The target is a bacterial toxin of the BrnT family: MADFQNDEGHLEFTWDPNKATSNESKHGVSFEEASTVFRDPLARIFDNEIHSIEEPREIIIGHSTRNRLLLVCFTERGNKPHIFSARPATRRERQDYERHTWL

The starting binder is an antibody Fv: VH: QVQLVQSGAEVKKPGSSVKVSCKASGYTSVLVIFSWVRQAPGQGLEYLGYIRPLTNYANYNDKFKGRVTITADKSTSTAYMELSSLRSEDTAVYYCARSNFLSNEGPLDVWGQGTMVTVSS VL: DVVMTQSPLSLPVTLGQPASISCRSSQSLLALFGENMLYWFQQRPGQSPRRLIYKASNRASGVPDRFSGSGSGTDFTLKISRVEAEDVGVYYCMQDLQIQDTFGQGTKLEIK

The predicted pose of the binder on its target:
Amino acid sequence: MADFQNDEGHLEFTWDPNKATSNESKHGVSFEEASTVFRDPLARIFDNEIHSIEEPREIIIGHSTRNRLLLVCFTERGNKPHIFSARPATRRERQDYERHTWL
Amino acid sequence: QVQLVQSGAEVKKPGSSVKVSCKASGYTSVLVIFSWVRQAPGQGLEYLGYIRPLTNYANYNDKFKGRVTITADKSTSTAYMELSSLRSEDTAVYYCARSNFLSNEGPLDVWGQGTMVTVSS
Amino acid sequence: DVVMTQSPLSLPVTLGQPASISCRSSQSLLALFGENMLYWFQQRPGQSPRRLIYKASNRASGVPDRFSGSGSGTDFTLKISRVEAEDVGVYYCMQDLQIQDTFGQGTKLEIK
Repeated sequence: MADFQNDEGHLEFTWDPNKATSNESKHGVSFEEASTVFRDPLARIFDNEIHSIEEPREIIIGHSTRNRLLLVCFTERGNKPHIFSARPATRRERQDYERHTWL
Repeated sequence: QVQLVQSGAEVKKPGSSVKVSCKASGYTSVLVIFSWVRQAPGQGLEYLGYIRPLTNYANYNDKFKGRVTITADKSTSTAYMELSSLRSEDTAVYYCARSNFLSNEGPLDVWGQGTMVTVSS
Repeated sequence: DVVMTQSPLSLPVTLGQPASISCRSSQSLLALFGENMLYWFQQRPGQSPRRLIYKASNRASGVPDRFSGSGSGTDFTLKISRVEAEDVGVYYCMQDLQIQDTFGQGTKLEIK
């Protein structure tokens, strides 16, 4: 059973390598960069279940280590994030994020 | 199952400090958030702040004007809340609570048993 | 600051009858992607709080069907369809739209 002491706080992620390749081609975002959003202390998670009845999908919005505000679509599998897609936030999404995080 | 066990009750004099511990047992994600909430006798719940142990980032309710410090020790799965310059109005039960950052159910899903802190002369 | 206002503050209810608690926020709790960042907690006498409802209308795991939440924006309601003796306690709404959470004053539910 994992606790916060395993791997000295290392986060483990899973994803489909083919989706990672197509996502980087389409959006300019690697899943490795997307994974860094999970370390953003100001990141927020929202439910995105419209399209995934069997396996709930969630969205985390936060800054990557490259200082880009990203939306990362994921689900939890075995207490690890499984990443489906990632893209930069739109201007409207950034404005909404900033109103709730910095005010 | 995750359980949060807090340190025992404290009696303090005005002007002193108190440090309450909160040990998580059972499974918990590295993406845990520990929050602190207090409740004065006969009163409602009041948020104090939180910590993300993964990043060591803490955030505090401005009402306490820097009197509160929240820390975590990852090796022992323990969070701490220290409140300094105690006043009689700080007499309350202090709760820790956990949020699983990966859960879409949101904050404060597991609560500790509470720690009574009494501030009196 | 987001101010959360509950009514009533005291709610005597006959066993087996429904109960309803209102929560109003000083600003809309509707967040990105259309979720309402409103949560309900129950605190039984002598116990720690327990989460009942997340994101306005979703029951937390292990919470009986007789509890339901509704509302959007600034007006929210917690309902108990048939009050049982174990439901005695204080109920709090809470917002999580802003990083610093704020709670309503609490509604004390008692069996009369």

Everything said here about structures and binding is computed, not measured. Numbering is sequential along each chain. Binder residues are marked VH or VL, and unmarked residues belong to the target.

The site mixes hydrophobic and charged surfaces. VH Phe101, in CDR-H3, rests on Ala43 and the strand residues Ile45 and Ile60, while its loop neighbors meet the acidic Asp47, Glu58 and Glu76. CDR-H2 covers Phe38 through Leu42, CDR-L1 gathers around Phe46, and CDR-L3 reaches Arg44 and His100. Each candidate is built on the best design so far, the incumbent, and compared with it.

## Candidate 1: VH Y57K/F101L

VH Tyr57 lies against Pro41 and Leu42, and VH Phe101 against Ala43, Ile45 and Ile60. With both rings replaced, the candidate underperforms in silico and is dropped. No reliable pose emerges, so lost aromatic packing is only a guess, and neither substitution can be blamed alone.

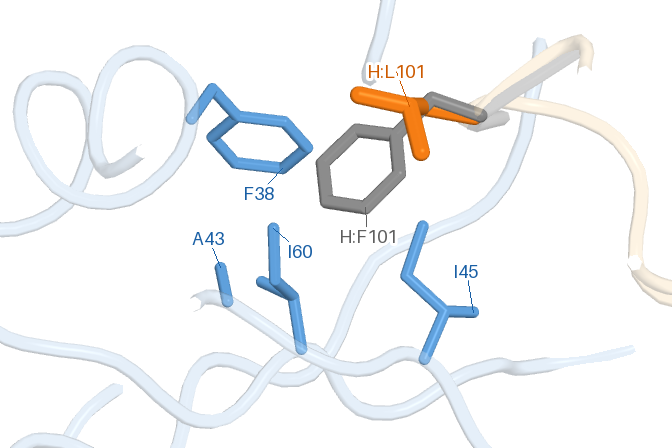
VH F101L beside Phe38, Ala43, Ile45 and Ile60, with the old side chain gray, the new one orange and target residues blue. The close-ups each come from a single predicted structure, whose polar contacts are dashed; the discussion ignores those that don't recur across predictions.

## Candidate 2: VH F101M

This time only VH Phe101 changes, on its patch around Ile45 and Ile60. Computed binding holds about level, and the incumbent stays. Methionine just grazes Phe38, Ile45, Ile60 and Phe74, but a flexible hydrophobic chain seems an adequate stand-in.

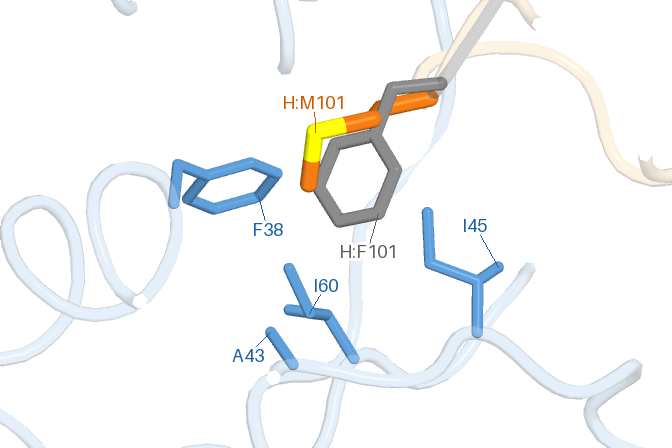
VH F101M with Phe38, Ala43, Ile45 and Ile60.

## Candidate 3: VH S103E

VH Ser103, which only brushes Glu58, becomes glutamate. The candidate ranks about the same and is not kept. The new acid sits near the like-charged Glu76, while VL Gln98 gains packing on Leu103. These effects may cancel, or both may be minor.

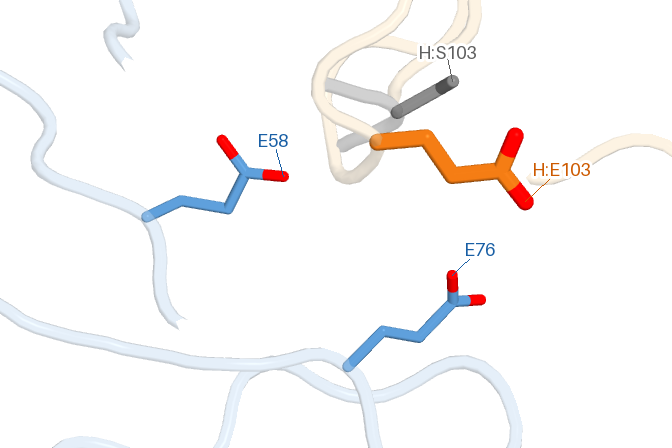
VH S103E near Glu58 and Glu76.

## Candidate 4: VH F101V and VL E35F/I99T

VH Phe101 covers its hydrophobic patch, VL Glu35 contacts Phe46 and Asp47 and hydrogen bonds to the latter's backbone, and VL Ile99 skims Leu42, His100 and Thr101. The candidate comes out far behind in the prediction and is discarded. There is no trustworthy pose to inspect. Valine may be too short for the patch, and a phenylalanine side chain cannot make glutamate's hydrogen bond, but the causes cannot be separated.

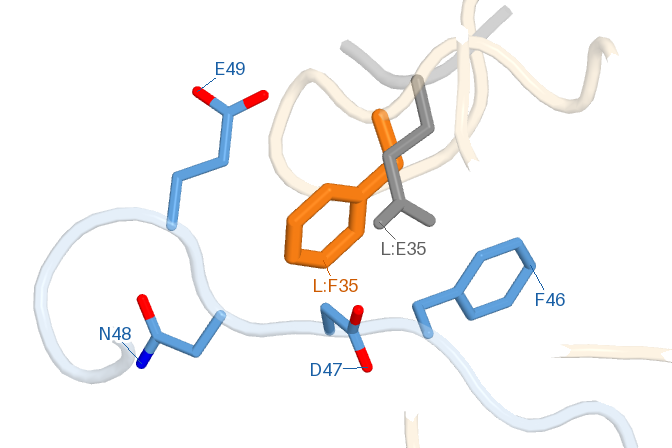
VL E35F beside Phe46, Asp47, Asn48 and Glu49.

## Candidate 5: VL Q98R

VL Gln98 makes glancing contact with Arg99 and His100. Arginine leaves the ranking essentially unchanged, so the starting design remains the incumbent. A new hydrogen bond reaches the Trp102 backbone, and VL Ile99 takes over packing on Leu42 from VH Tyr57. An extra hydrogen bond may add little when water can supply the same thing.

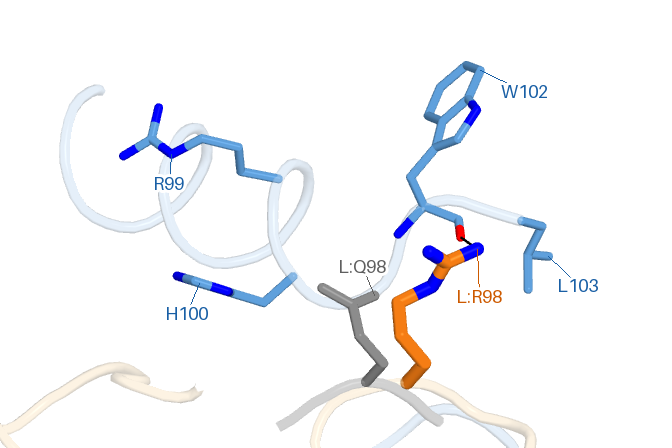
VL Q98R with Arg99, His100, Trp102 and Leu103.

## Candidate 6: VH L31F/N104S and VL L97V

VH Leu31 touches Leu11, and VH Asn104 hydrogen bonds to Asp47 while leaning on Glu58. VL Leu97 rests on His100 and bonds through its backbone to Arg44. The combination outperforms the start in silico and becomes the incumbent.

VH Phe31 reaches Phe38 and Pro81 as well as Leu11, VH Ser104 fits against Phe46 and Asp47, and the VL Val97 backbone bonds to His100. Elsewhere, VL Lys55 gains a hydrogen bond to the Ile45 backbone, and VL Asp96 loses its salt bridge with Arg44. Broader hydrophobic coverage plausibly helps, though the credit belongs to the set.

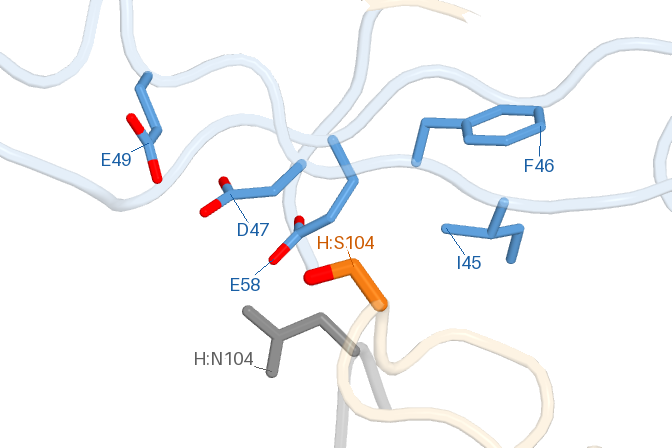
VH N104S among Ile45, Phe46, Asp47, Glu49 and Glu58.

## Candidate 7: VH S103G

VH Ser103, now in faint contact with Ile45, loses its side chain. Computed binding goes down, and serine is retained. Glycine merely brushes Glu58, while VH Ser104 leaves Phe46 and VL Lys55 loses its bond to Ile45. Since glutamate is tolerated here in the starting design, the likely problem is glycine's flexibility loosening the loop.

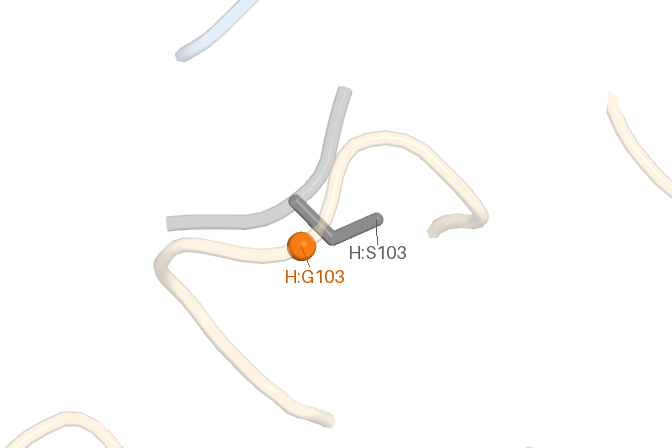
VH S103G, with no target residue close enough to draw.

## Candidate 8: VH D109E

VH Asp109 in CDR-H3 has no consistent contact with the target. Lengthened to glutamate, it gives a candidate that ranks higher and takes over as incumbent. The new residue makes no steady contact either, although VH Ser104 now meets Ile45 and VL Met37 meets Arg44. Direct contacts do not explain the gain, which may reflect a shift in the loop.

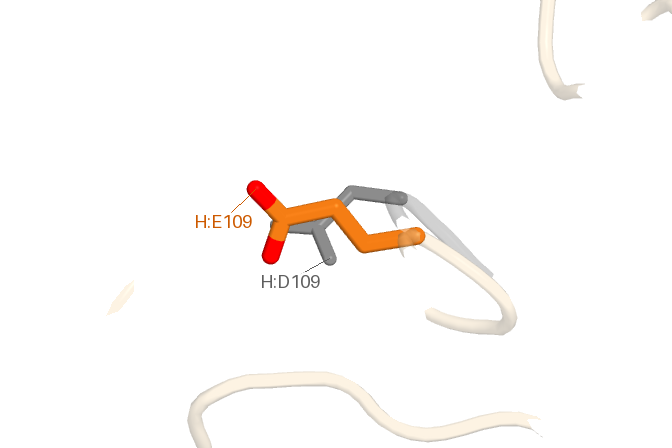
VH D109E, with no target residue within drawing range.

## Candidate 9: VH Y57W and VL L30Y

VH Tyr57 covers Pro41 and Leu42, and the VL Leu30 backbone hydrogen bonds to Arg99. The prediction is roughly a tie, and neither substitution is kept. Tryptophan contacts only Pro41, the VL Tyr30 backbone bonds to His100, and VL Gln100 lets go of Leu103. The larger rings apparently find no additional surface to use.

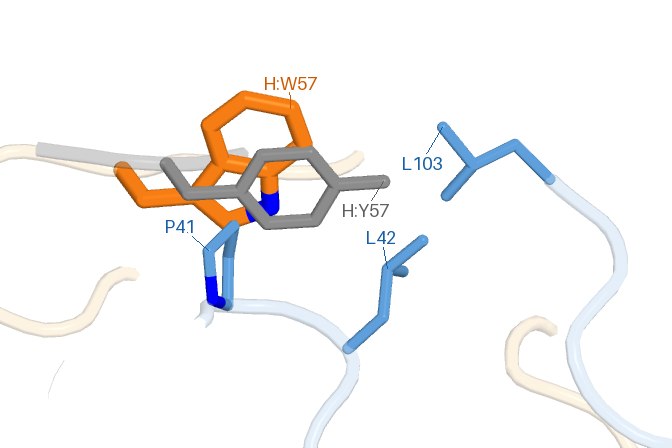
VH Y57W near Pro41, Leu42 and Leu103.

## Candidate 10: VH F101R

Arginine replaces VH Phe101 over Ala43, Ile45 and Ile60. Computed binding goes down sharply, so phenylalanine stays. The arginine hydrogen bonds to the backbones of Phe38 and Asp40, but the original packing disappears, and contacts gained by VL do not compensate. With methionine tolerated, the likely requirement is hydrophobic cover, which a charged group supplies poorly.

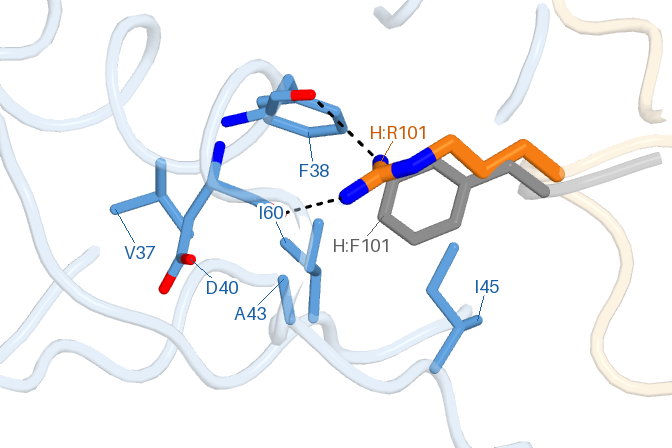
VH F101R among Val37, Phe38, Asp40, Ala43, Ile45 and Ile60.

## Candidate 11: VL D96R

VL Asp96 bonds to Arg44 through its backbone, and this substitution reverses its charge. The candidate ranks lower and is set aside. That bond survives and VL Val97 gains contacts, but VL Ser28 and VL Leu30 lose their bonds to Arg99, and VH Ser104 leaves Ile45. A positive charge near Arg44 may unsettle the surrounding loops.

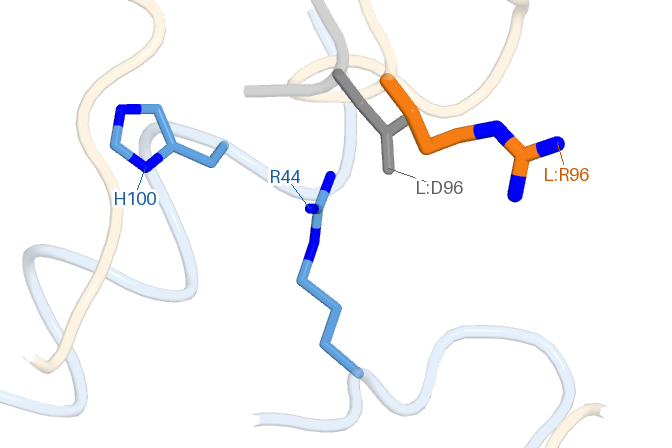
VL D96R beside Arg44 and His100.

## Candidate 12: VH L54W

VH Leu54 currently rests on Leu11. Tryptophan comes out ahead in the prediction and is carried forward. It keeps that contact, hydrogen bonds to the Phe38 backbone, and bonds through its own backbone to Arg39. VH Asn100 also gains a bond to Glu76, though CDR-L1 loses its bonds to Arg99. The indole probably suits this spot by offering a broad hydrophobic face together with a hydrogen bond donor.

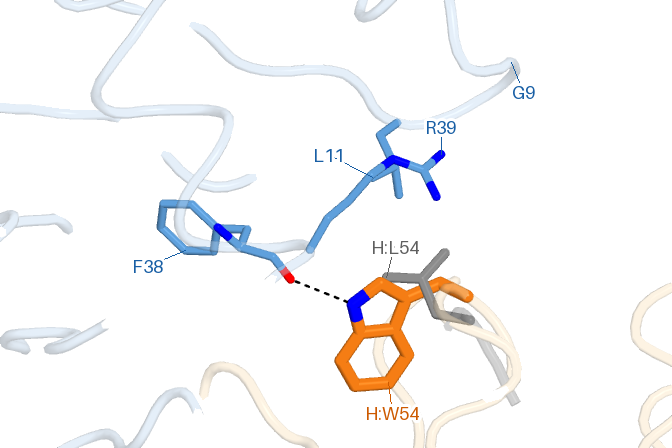
VH L54W with Gly9, Leu11, Phe38 and Arg39.

## Candidate 13: VH R52Y and VL L32N

VH Arg52 hydrogen bonds to the backbones of Asp40, Pro41 and Ala43. VL Leu32 lies against the target's Phe46, Ile61, Glu93 and Asp96. Computed binding goes up with the pair, making this the incumbent.

VH Tyr52 bonds to the Phe38 backbone and leans on Arg39. VL Asn32 keeps most of leucine's packing and adds a bond to the Glu93 backbone. VH Phe31 shifts from Leu11 to Glu12 and Phe13, while VH Trp54 gives up Leu11 and its bond to Phe38. Both new side chains combine packing with hydrogen bonding, which may explain the gain, but neither is tested alone.

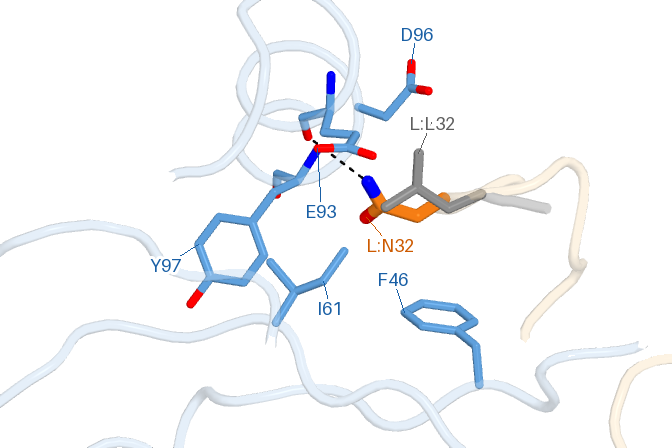
VL L32N among the target's Phe46, Ile61, Glu93, Asp96 and Tyr97.

## Candidate 14: VH W54P/L102Y and VL V97F

VH Trp54 spans Gly9, Glu12, Phe13, Phe38 and Arg39. VH Leu102 contacts Phe38, Phe74, Glu76 and Pro81, while VL Val97 meets Arg44 and His100. The candidate performs about equally in silico and is not adopted.

Proline touches only Leu11. Tyrosine keeps leucine's contacts and adds hydrogen bonds to Glu76 and the backbones of Asn79 and Lys80, and phenylalanine extends to Arg99. These additions may offset the missing tryptophan.

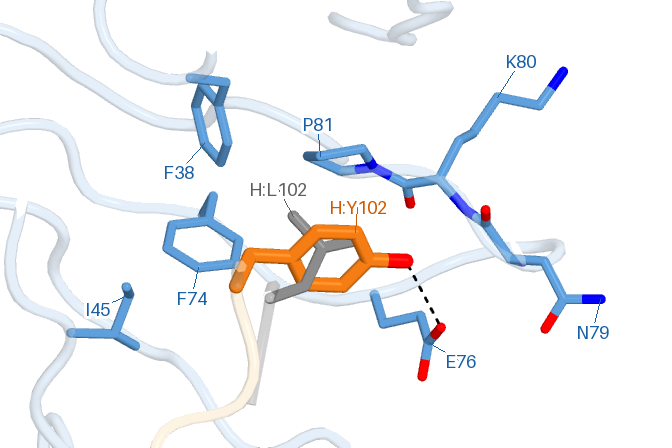
VH L102Y with Phe38, Ile45, Phe74, Glu76, Asn79, Lys80 and Pro81.

## Candidate 15: VL L30T/K55R

The VL Leu30 backbone bonds to Arg99 and His100, and VL Lys55 bonds to the Ile45 backbone. The ranking hardly moves, and the incumbent stands. All these bonds persist, presumably because threonine offers the same backbone and arginine can donate hydrogen bonds as lysine does.

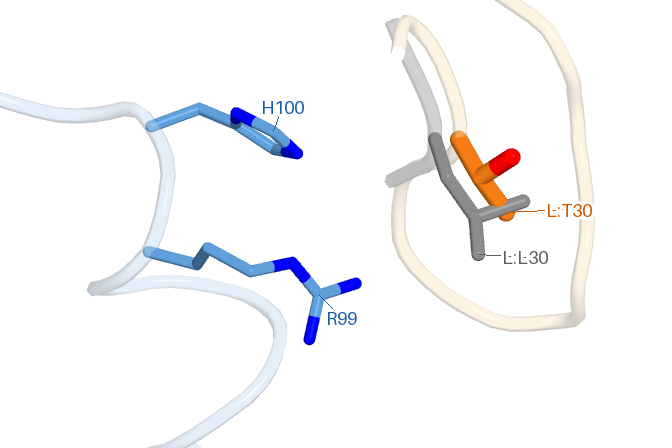
VL L30T beside Arg99 and His100.

## What this target wants

The best design overall is candidate 13, carrying VH L31F/R52Y/L54W/N104S/D109E and VL L32N/L97V. It ranks far higher than the start, with a confidently predicted interface.

Its sequence is: VH: QVQLVQSGAEVKKPGSSVKVSCKASGYTSVFVIFSWVRQAPGQGLEYLGYIYPWTNYANYNDKFKGRVTITADKSTSTAYMELSSLRSEDTAVYYCARSNFLSSEGPLEVWGQGTMVTVSS VL: DVVMTQSPLSLPVTLGQPASISCRSSQSLLANFGENMLYWFQQRPGQSPRRLIYKASNRASGVPDRFSGSGSGTDFTLKISRVEAEDVGVYYCMQDVQIQDTFGQGTKLEIK

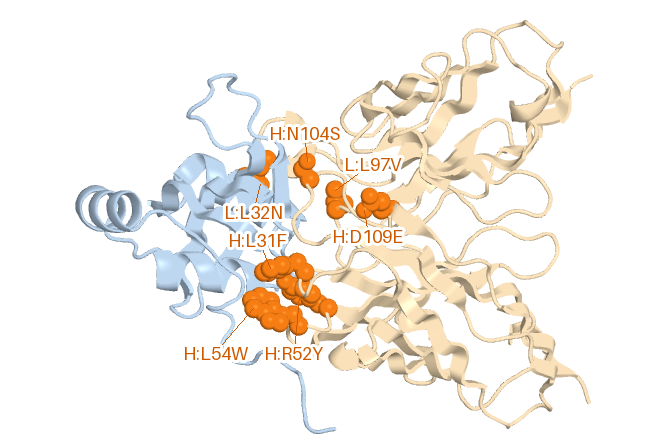
The final complex, with the target pale blue, the binder pale orange and side chains that differ from the start as orange spheres.

The predictions favor a hydrophobic center, with VH Phe101 and VH Leu102 covering Phe38, Ile60 and Phe74. At VH position 101, phenylalanine or methionine serves. Beside it they favor aromatics around Phe13, Phe38 and Arg39: VH Trp54 has support as a single substitution, while VH Phe31 and VH Tyr52 have it only in combinations.

Around Phe46, the top-ranked arrangement pairs the ring of VL Phe33 with the small polar VH Ser104 and VL Asn32, plus lysine or arginine at VL position 55 to reach the Ile45 backbone. VL positions 30 and 97 work largely through their own backbones and appear tolerant of different side chains. Glutamate is favored over aspartate at VH position 109, despite making no steady contact.

The predictions argue against arginine at VH position 101 or VL position 96, and against glycine at VH position 103. Leucine and valine at VH position 101 also deserve caution, though each appears only alongside other substitutions.